Our target is protein takeout from Thripinae, a subfamily of thrips, and the chain shown may be just one domain of it.

Target sequence: MKGKYRVNGKVLVLPIQGEGDCELRLENATGLFDVNARYLKNGGEKYAEVTDFRVEFNTTRLRMRFDNLFNGNAELSTQMNKFLNDNWVDILQELKPGVLEAFGGAFKEIANRIFLKVPFDKLFLP

The site combines an exposed strand with neighbouring helices rich in phenylalanine. The starting minibinder, 68 residues long, lays its third strand along the target's strand and rests its second helix on the hydrophobic surface alongside.

Starting binder: GMTARIEPGERPGEIVIRIPFDPEDDTEEDRIAAAFDPSPPIAARFFAAPALALGLNEVVVRIRFKEN

The two are predicted to dock like this:
Amino acid sequence: MKGKYRVNGKVLVLPIQGEGDCELRLENATGLFDVNARYLKNGGEKYAEVTDFRVEFNTTRLRMRFDNLFNGNAELSTQMNKFLNDNWVDILQELKPGVLEAFGGAFKEIANRIFLKVPFDKLFLP
Amino acid sequence: GMTARIEPGERPGEIVIRIPFDPEDDTEEDRIAAAFDPSPPIAARFFAAPALALGLNEVVVRIRFKEN
């Protein structure tokens, strides 16, 4: 997963500052989308409505690369990237709950824009 | 293309979708081709997109419908 980032704060008690390109990669990642739904009837058709969308995942490794940390200071940038990757378990554990909650909320909203407009039989059958 | 399976879960009213995929094959072209593939149900194709965005190698979707 490649993207843009901006950060100015702390990670695991160390200051971190930067803005630029980044890449995050999960290795051997497996996920679970744990979805609660209910049936709705509308116009003689049956629909599914998502009431809760929980995202869980496991991975054997998170690899991170943040370009241009500390205004491009090469030594500090290299040291911070090494620190993040060396401590990836703690980094992931710190960020994971907020990230999973945000994705769950977004995916629920997106799912309902489709699920409430496509009859249940068309949605889950060939 | 995508090889998704929809099966009943362990409890009544539970649907399980298993989506194994290789992140290296998940270009925009691969996703477009999967969208025109008539084999996977619409729900399976829907859930594949967020799993790919997260970089997952596989995902299990467990849908539980509330009891009446």
């Amino acid at each position: 997963m490649k993207g843009k980032y901006r950060v100015n704060g702390k990670v695991l008690v160390l200051p971190i500052q930067g803005e630029g390109d980044c890449e995050l990669r999960l290795e051997n990642a497996t996920g679970l989308f744990d979805v609660n739904a209910r049936y709705l009837k509308n116009g003689g058709e049956k629909y599914a409505e998502v009431t809760d969308f929980r995202v869980e995942f496991n991975t054997t490794r998170l690899r991170m690369r943040f370009d241009n940390l500390f205004n491009g200071n090469a030594e500090l940038s290299t040291q911070m990237n090494k620190f993040l990757n060396d401590n990836w378990v703690d980094i992931l554990q710190e960020l994971k709950p907020g990230v999973l909650e945000a994705f769950g909320g977004a995916f629920k909203e997106i799912a309902n824009r489709i699920f409430l407009k496509v009859p249940f039989d068309k949605l889950f059958l060939p | 293309g995508m090889t998704a399976r929809i099966e009943p879960g362990e409890r009544p009213g539970e649907i399980v979708i298993r989506i194994p995929f290789d992140p290296e094959d998940d270009t925009e072209e691969d996703r477009i081709a999967a969208a025109f593939d008539p084999s996977p149900p619409i729900a399976a194709r829907f859930f594949a997109a967020p799993a790919l965005a997260l970089g997952l190698n596989e995902v299990v979707v467990r849908i539980r419908f509330k009891e009446n």

Every structure and outcome here comes from computation, and no binding has been measured. Each candidate makes its swaps in the binder and is compared with the parent sequence, the best design up to that point.

## Candidate 1

We begin with Val59 to Met. This valine, on the third strand, touches the target's Gly31, Leu32 and Phe33. The swap is predicted to destabilize the complex, so we keep the parent. Methionine retains only Phe33, and the binder's Ala51 and Leu54 lose touch with that ring. The longer side chain probably disturbs the packing around it.

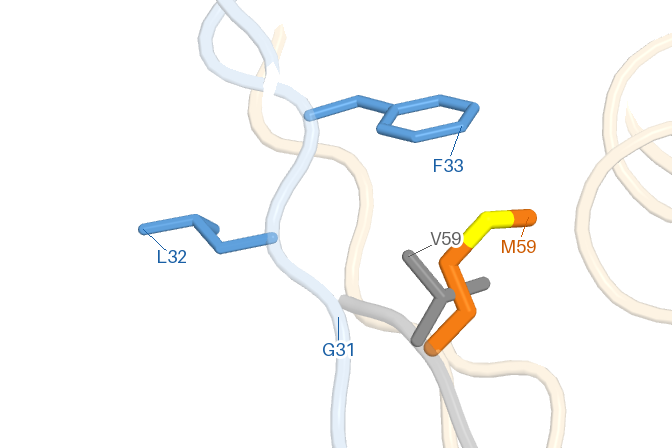
Val59 to Met beside target Gly31, Leu32 and Phe33, with the old side chain gray, the new one orange and target residues blue. The close-ups each come from a single predicted structure, whose polar contacts are dashed; the discussion ignores those that don't recur across predictions.

## Candidate 2

Next come Phe47 to Lys and Ala53 to Gly, both in the second helix. Phe47 sits against target Phe33, Val35, Phe53 and Phe115, while Ala53 only grazes target Met1. Together they are predicted to destabilize the complex severely, and no reliable binding arrangement emerges. Burying a charge among those rings is likely costly, though glycine could also loosen the helix.

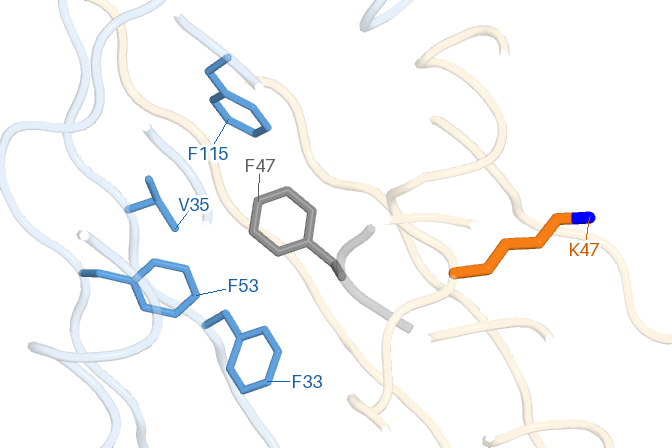
Phe47 to Lys, overlaid on the parent's pose, with target Phe33, Val35, Phe53 and Phe115.

## Candidate 3

Here we pair Leu54 to Lys with Phe65 to Tyr. The helical leucine meets target Phe33, Phe103 and Phe107. Phe65, on the third strand, lies against target Ala37, Arg38, Tyr39, Ala48 and Phe120. A large destabilization is predicted, with the binder's placement left uncertain. Both swaps add polarity at packed positions, and either could be responsible.

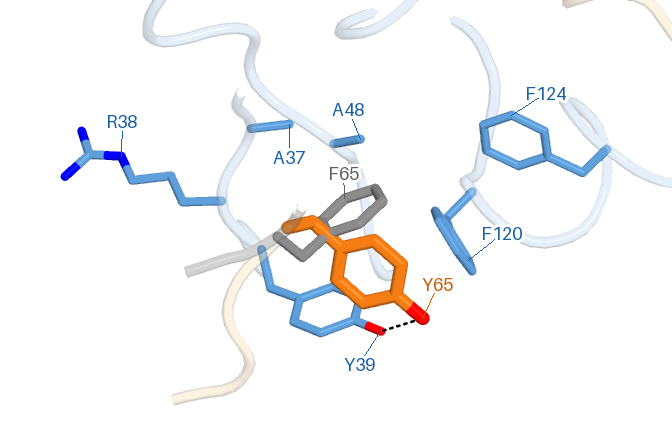
Phe65 to Tyr among target Ala37, Arg38, Tyr39, Ala48, Phe120 and Phe124.

## Candidate 4

Now take Leu54 to Ile alone, against those same three phenylalanines. The predicted stability of the complex is essentially unchanged, and the parent stays. Isoleucine touches all three rings, and binder Glu58 gains a backbone hydrogen bond to target Ala29. This spot apparently accepts either branching pattern in a hydrophobic side chain of this size.

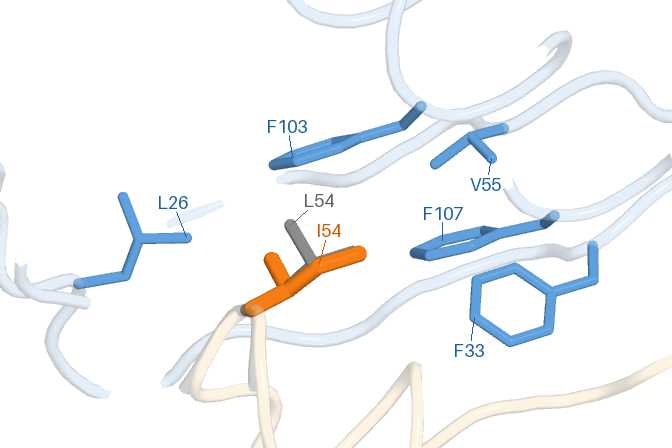
Leu54 to Ile near target Phe33, Phe103 and Phe107.

## Candidate 5

This candidate combines Phe47 to Tyr with Glu58 to Asp. Phe47 occupies its aromatic pocket, while Glu58, on the third strand, touches target Thr30 and bonds through its backbone to Gly31. The pair is predicted to destabilize the complex greatly, and the binder has no dependable placement. The tyrosine hydroxyl may lack a partner in the pocket, but aspartate also suits strands poorly.

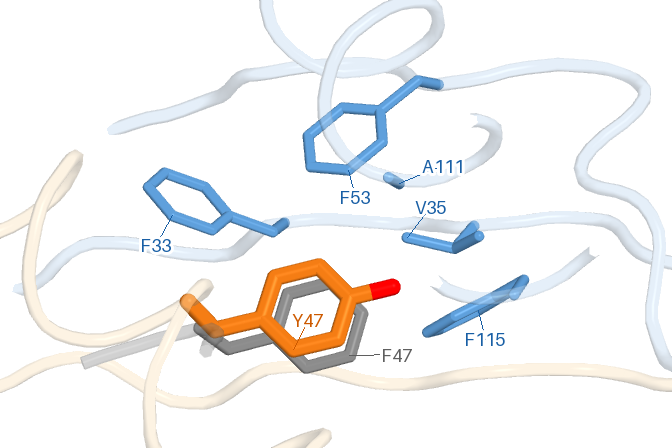
Phe47 to Tyr with target Phe33, Val35, Phe53, Ala111 and Phe115.

## Candidate 6

Consider Val61 to Asp, at a third-strand position that rests on target Phe33. This single swap is predicted to destabilize the complex sharply, leaving no trustworthy pose. A likely reason is that it presses a negative charge against a nonpolar ring while removing a good strand former.

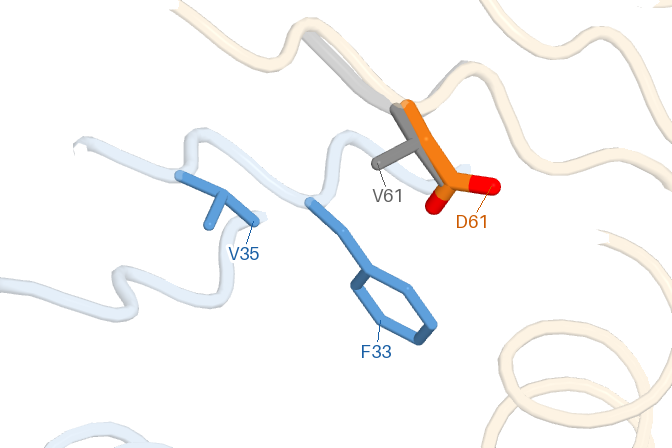
Val61 to Asp beside target Phe33 and Val35.

## Candidate 7

In the second helix we have Ala43 to Lys and Phe46 to Lys. Ala43 touches target Leu123 and Phe124, with a backbone hydrogen bond to Leu123. Phe46 covers target Ile110, Ala111, Ile114 and Phe115. The prediction is a major destabilization, without a credible docked structure. This oily surface probably offers little to compensate buried charges, though we cannot apportion the blame.

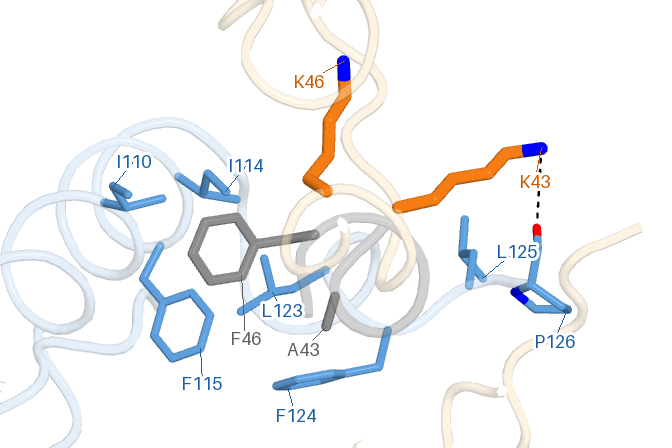
Ala43 to Lys and Phe46 to Lys near target Ile110, Ile114, Phe115, Leu123 and Phe124.

## Candidate 8

The next swaps are Ala35 to Val and Pro50 to Leu. Ala35, in the first helix, has no lasting target contact, whereas Pro50, in the second, touches target Phe33 and Phe107. The combination is predicted to stabilize the complex and becomes the parent sequence.

Leu50 keeps both rings and adds target Phe53, although binder Phe47 loses target Val35. Leucine plausibly fills the space better and restores a backbone hydrogen bond donor to the helix. The new valine remains off the interface, but it may still contribute.

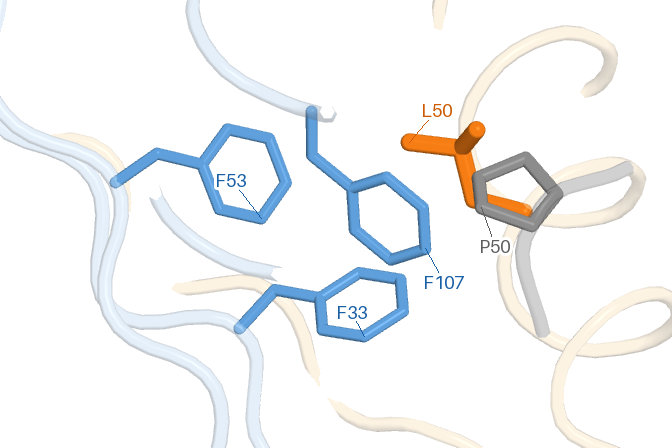
Pro50 to Leu among target Phe33, Phe53 and Phe107.

## Candidate 9

We turn to Pro40 to Tyr and Val60 to Thr. Pro40 lies in a loop without steady target contact. Val60 touches target Leu32 and makes backbone hydrogen bonds to Gly31 and Phe33. These swaps are predicted to stabilize the complex, so both carry forward.

Thr60 preserves valine's contacts, Tyr40 finds no steady partner, and binder Leu56 loses target Phe57. Threonine's branched shape suits a strand, but the contacts don't explain the gain.

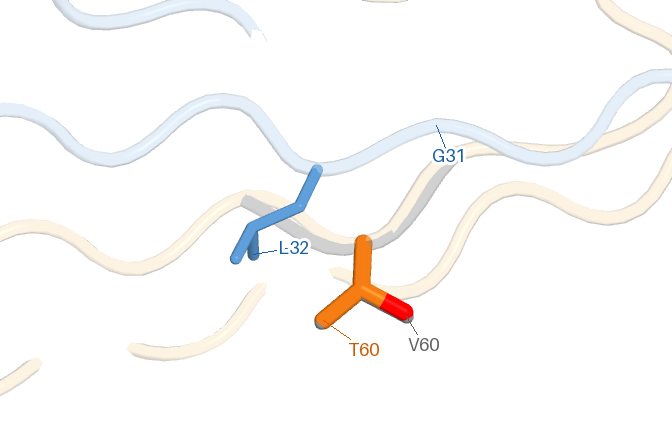
Val60 to Thr beside target Gly31 and Leu32.

## Candidate 10

Here are Ile6 to Leu and Phe47 to Trp. Ile6, on the first strand, touches target Phe124, and Phe47 currently meets target Phe33, Phe53 and Phe115. The modelled complex is destabilized, and we drop both.

Trp47 trades target Phe33 for Val35. Leu6 loses Phe124, and binder Ile15 loses both Phe120 and Phe124. The bigger ring may shift the binder, or leucine may reshape the neighbouring patch.

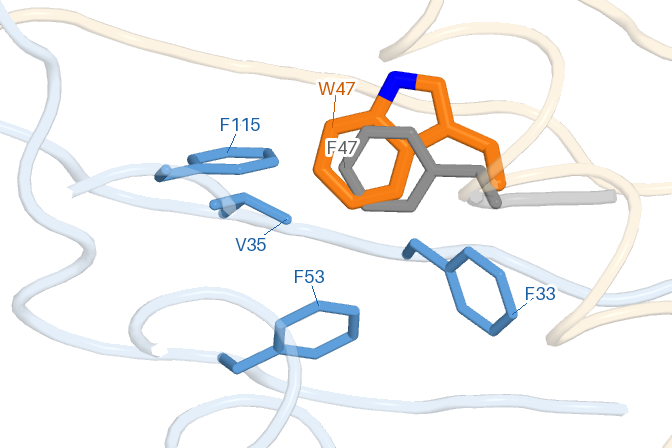
Phe47 to Trp with target Phe33, Val35, Phe53 and Phe115.

## Candidate 11

Now we try Ile17 to Val and Asn68 to Lys. Ile17, on the second strand, just brushes target Phe124, and the terminal Asn68 has no regular partner. This pair is predicted to destabilize the complex. Neither new residue holds a target contact, and binder Ala51 loses target Phe33. The smaller valine might loosen the binder's core, but the cause is unclear.

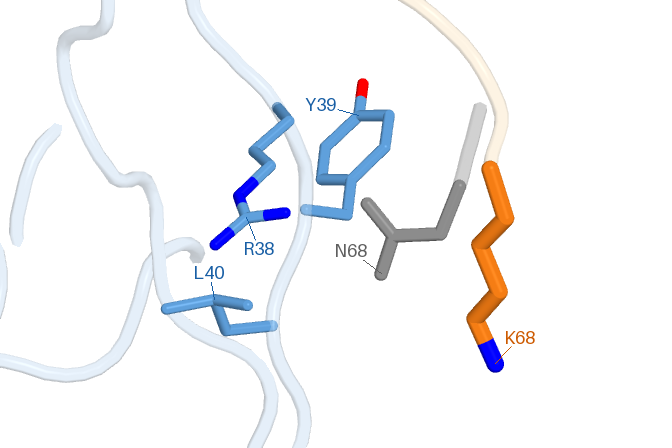
Asn68 to Lys near target Arg38, Tyr39 and Leu40.

## Candidate 12

Leu50 to Phe comes with Glu58 to Ser. Leu50 meets target Phe33, Phe53 and Phe107, while Glu58 touches target Thr30 and makes backbone bonds to Ala29 and Gly31. Destabilization is predicted, so the parent stands.

Phe50 additionally reaches target Ile110 and Ala111, but binder Phe46 loses those two and Phe115. The new ring seems to crowd out its neighbour. Ser58 keeps the backbone bonds but loses Thr30, which may also matter.

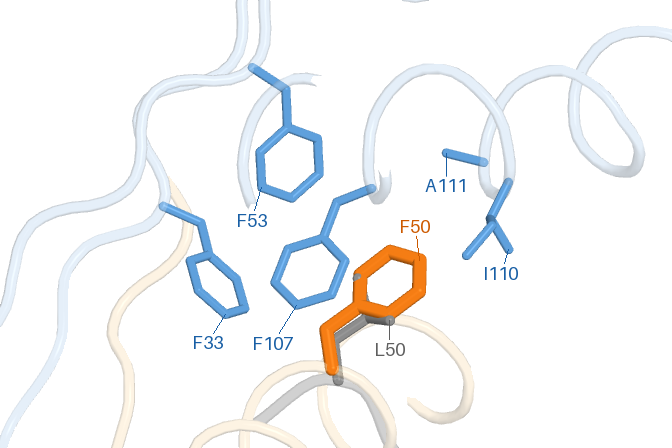
Leu50 to Phe among target Phe33, Phe53, Phe107, Ile110 and Ala111.

## Candidate 13

Next is Asn57 to Asp, in the loop before the third strand. The asparagine touches target Asn28 and hydrogen bonds to the backbone of Asn28 and Ala29. The swap is predicted to stabilize the complex, giving us a new parent sequence.

Aspartate keeps the hydrogen bonds but not the packing on Asn28, and binder Leu56 shifts from target Ala29 and Gly31 to Phe57. A carboxylate may accept bonds from backbone amides more strongly than asparagine does.

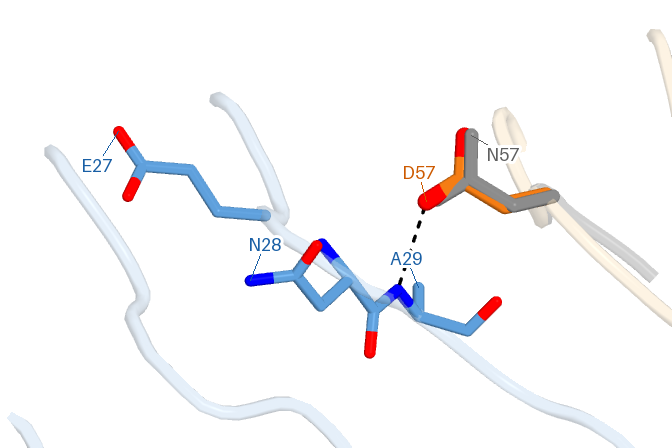
Asn57 to Asp beside target Glu27, Asn28 and Ala29.

## Candidate 14

Phe36 to Tyr changes a first-helix residue with no steady target contact. It is predicted to destabilize the complex and is set aside. Tyrosine also stays off the interface, yet the salt bridge from binder Arg64 to target Asp34 disappears while a few contacts form around binder Leu56 and Glu58. Any effect is presumably indirect, through the binder's own packing.

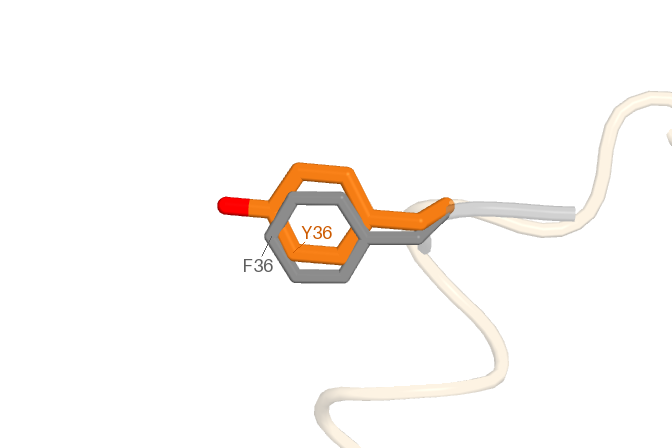
Phe36 to Tyr, with no target residue near enough to draw.

## Candidate 15

On the third strand we pair Thr60 to Tyr with Lys66 to Tyr. Thr60 touches target Leu32, and their backbones bond to target Gly31 and Phe33, and to Ala37, respectively. The complex is predicted to be strongly destabilized.

Those contacts survive, and Tyr66 adds target Asn36. However, binder Arg62 loses target Leu32, and Arg64 loses its salt bridge to Asp34. The bulky rings may displace the arginines lying between them on this face of the strand.

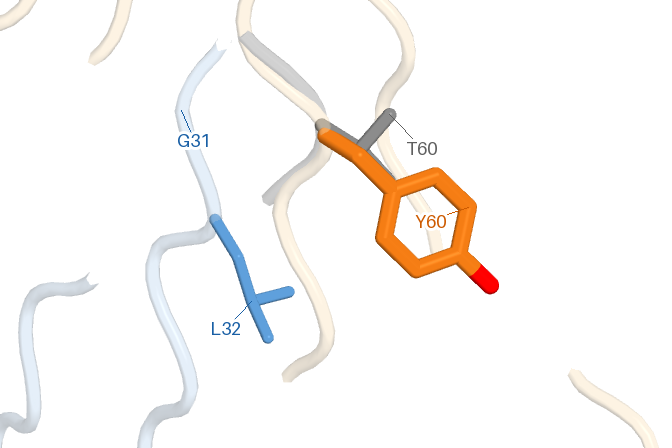
Thr60 to Tyr beside target Gly31 and Leu32.

## Candidate 16

Ile15 to Pro alters a second-strand residue that rests on target Phe124. We see a large predicted destabilization. Proline holds no steady target contact, and it lacks the backbone hydrogen used in strand pairing, so it probably disrupts the binder's sheet as well.

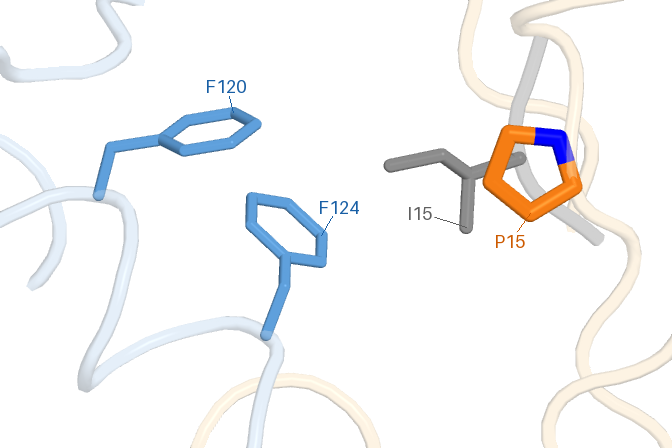
Ile15 to Pro near target Phe120 and Phe124.

## Candidate 17

Asp57 to Met replaces the side chain that bonds to the backbone of target Asn28 and Ala29. This swap is predicted to destabilize the complex, and the parent is retained. Methionine touches Asn28 and keeps the main-chain bond to Ala29, but the side-chain hydrogen bonds vanish, as does binder Glu58's bond to Ala29. The site appears to prefer a short polar acceptor.

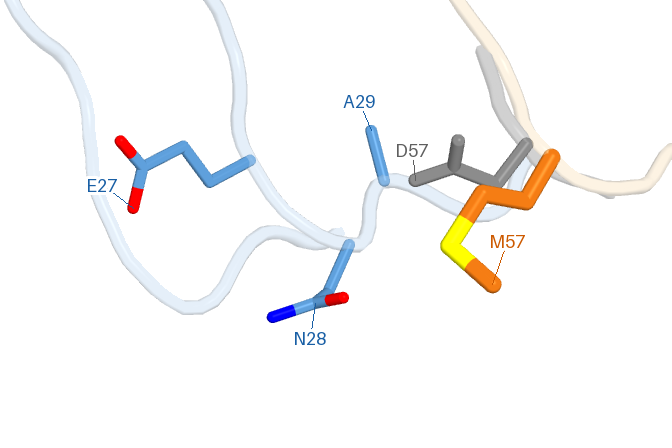
Asp57 to Met beside target Glu27, Asn28 and Ala29.

## What this target wants

The best design is candidate 13, carrying Ala35 to Val, Pro40 to Tyr, Pro50 to Leu, Asn57 to Asp and Val60 to Thr. Its complex is predicted to be far more stable than the starting one, with a confidently modelled interface.

Final binder: GMTARIEPGERPGEIVIRIPFDPEDDTEEDRIAAVFDPSYPIAARFFAALALALGLDEVTVRIRFKEN

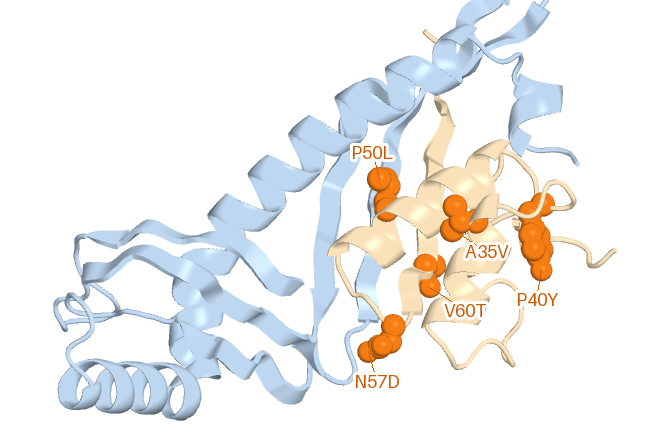
The final complex, with the target pale blue, the binder pale orange and side chains that differ from the start as orange spheres.

The predictions favor a binder strand paired with the target's backbone from Ala29 to Ala37. Along the binder, they favor aspartate at 57, compact valines at 59 and 61 facing target Phe33, threonine at 60, and Arg64 bridging to target Asp34.

Beside that strand, they favor closely fitted hydrophobic side chains: phenylalanine at binder positions 46 and 47, leucine at 50, and leucine or isoleucine at 54. Binder Ile15, Ala43 and Phe65 help enclose target Phe124. Several of these preferences rest on paired swaps and remain tentative. On this evidence, avoid charges on the hydrophobic face, proline within the sheet, and extra bulk that gains a contact at a neighbour's expense.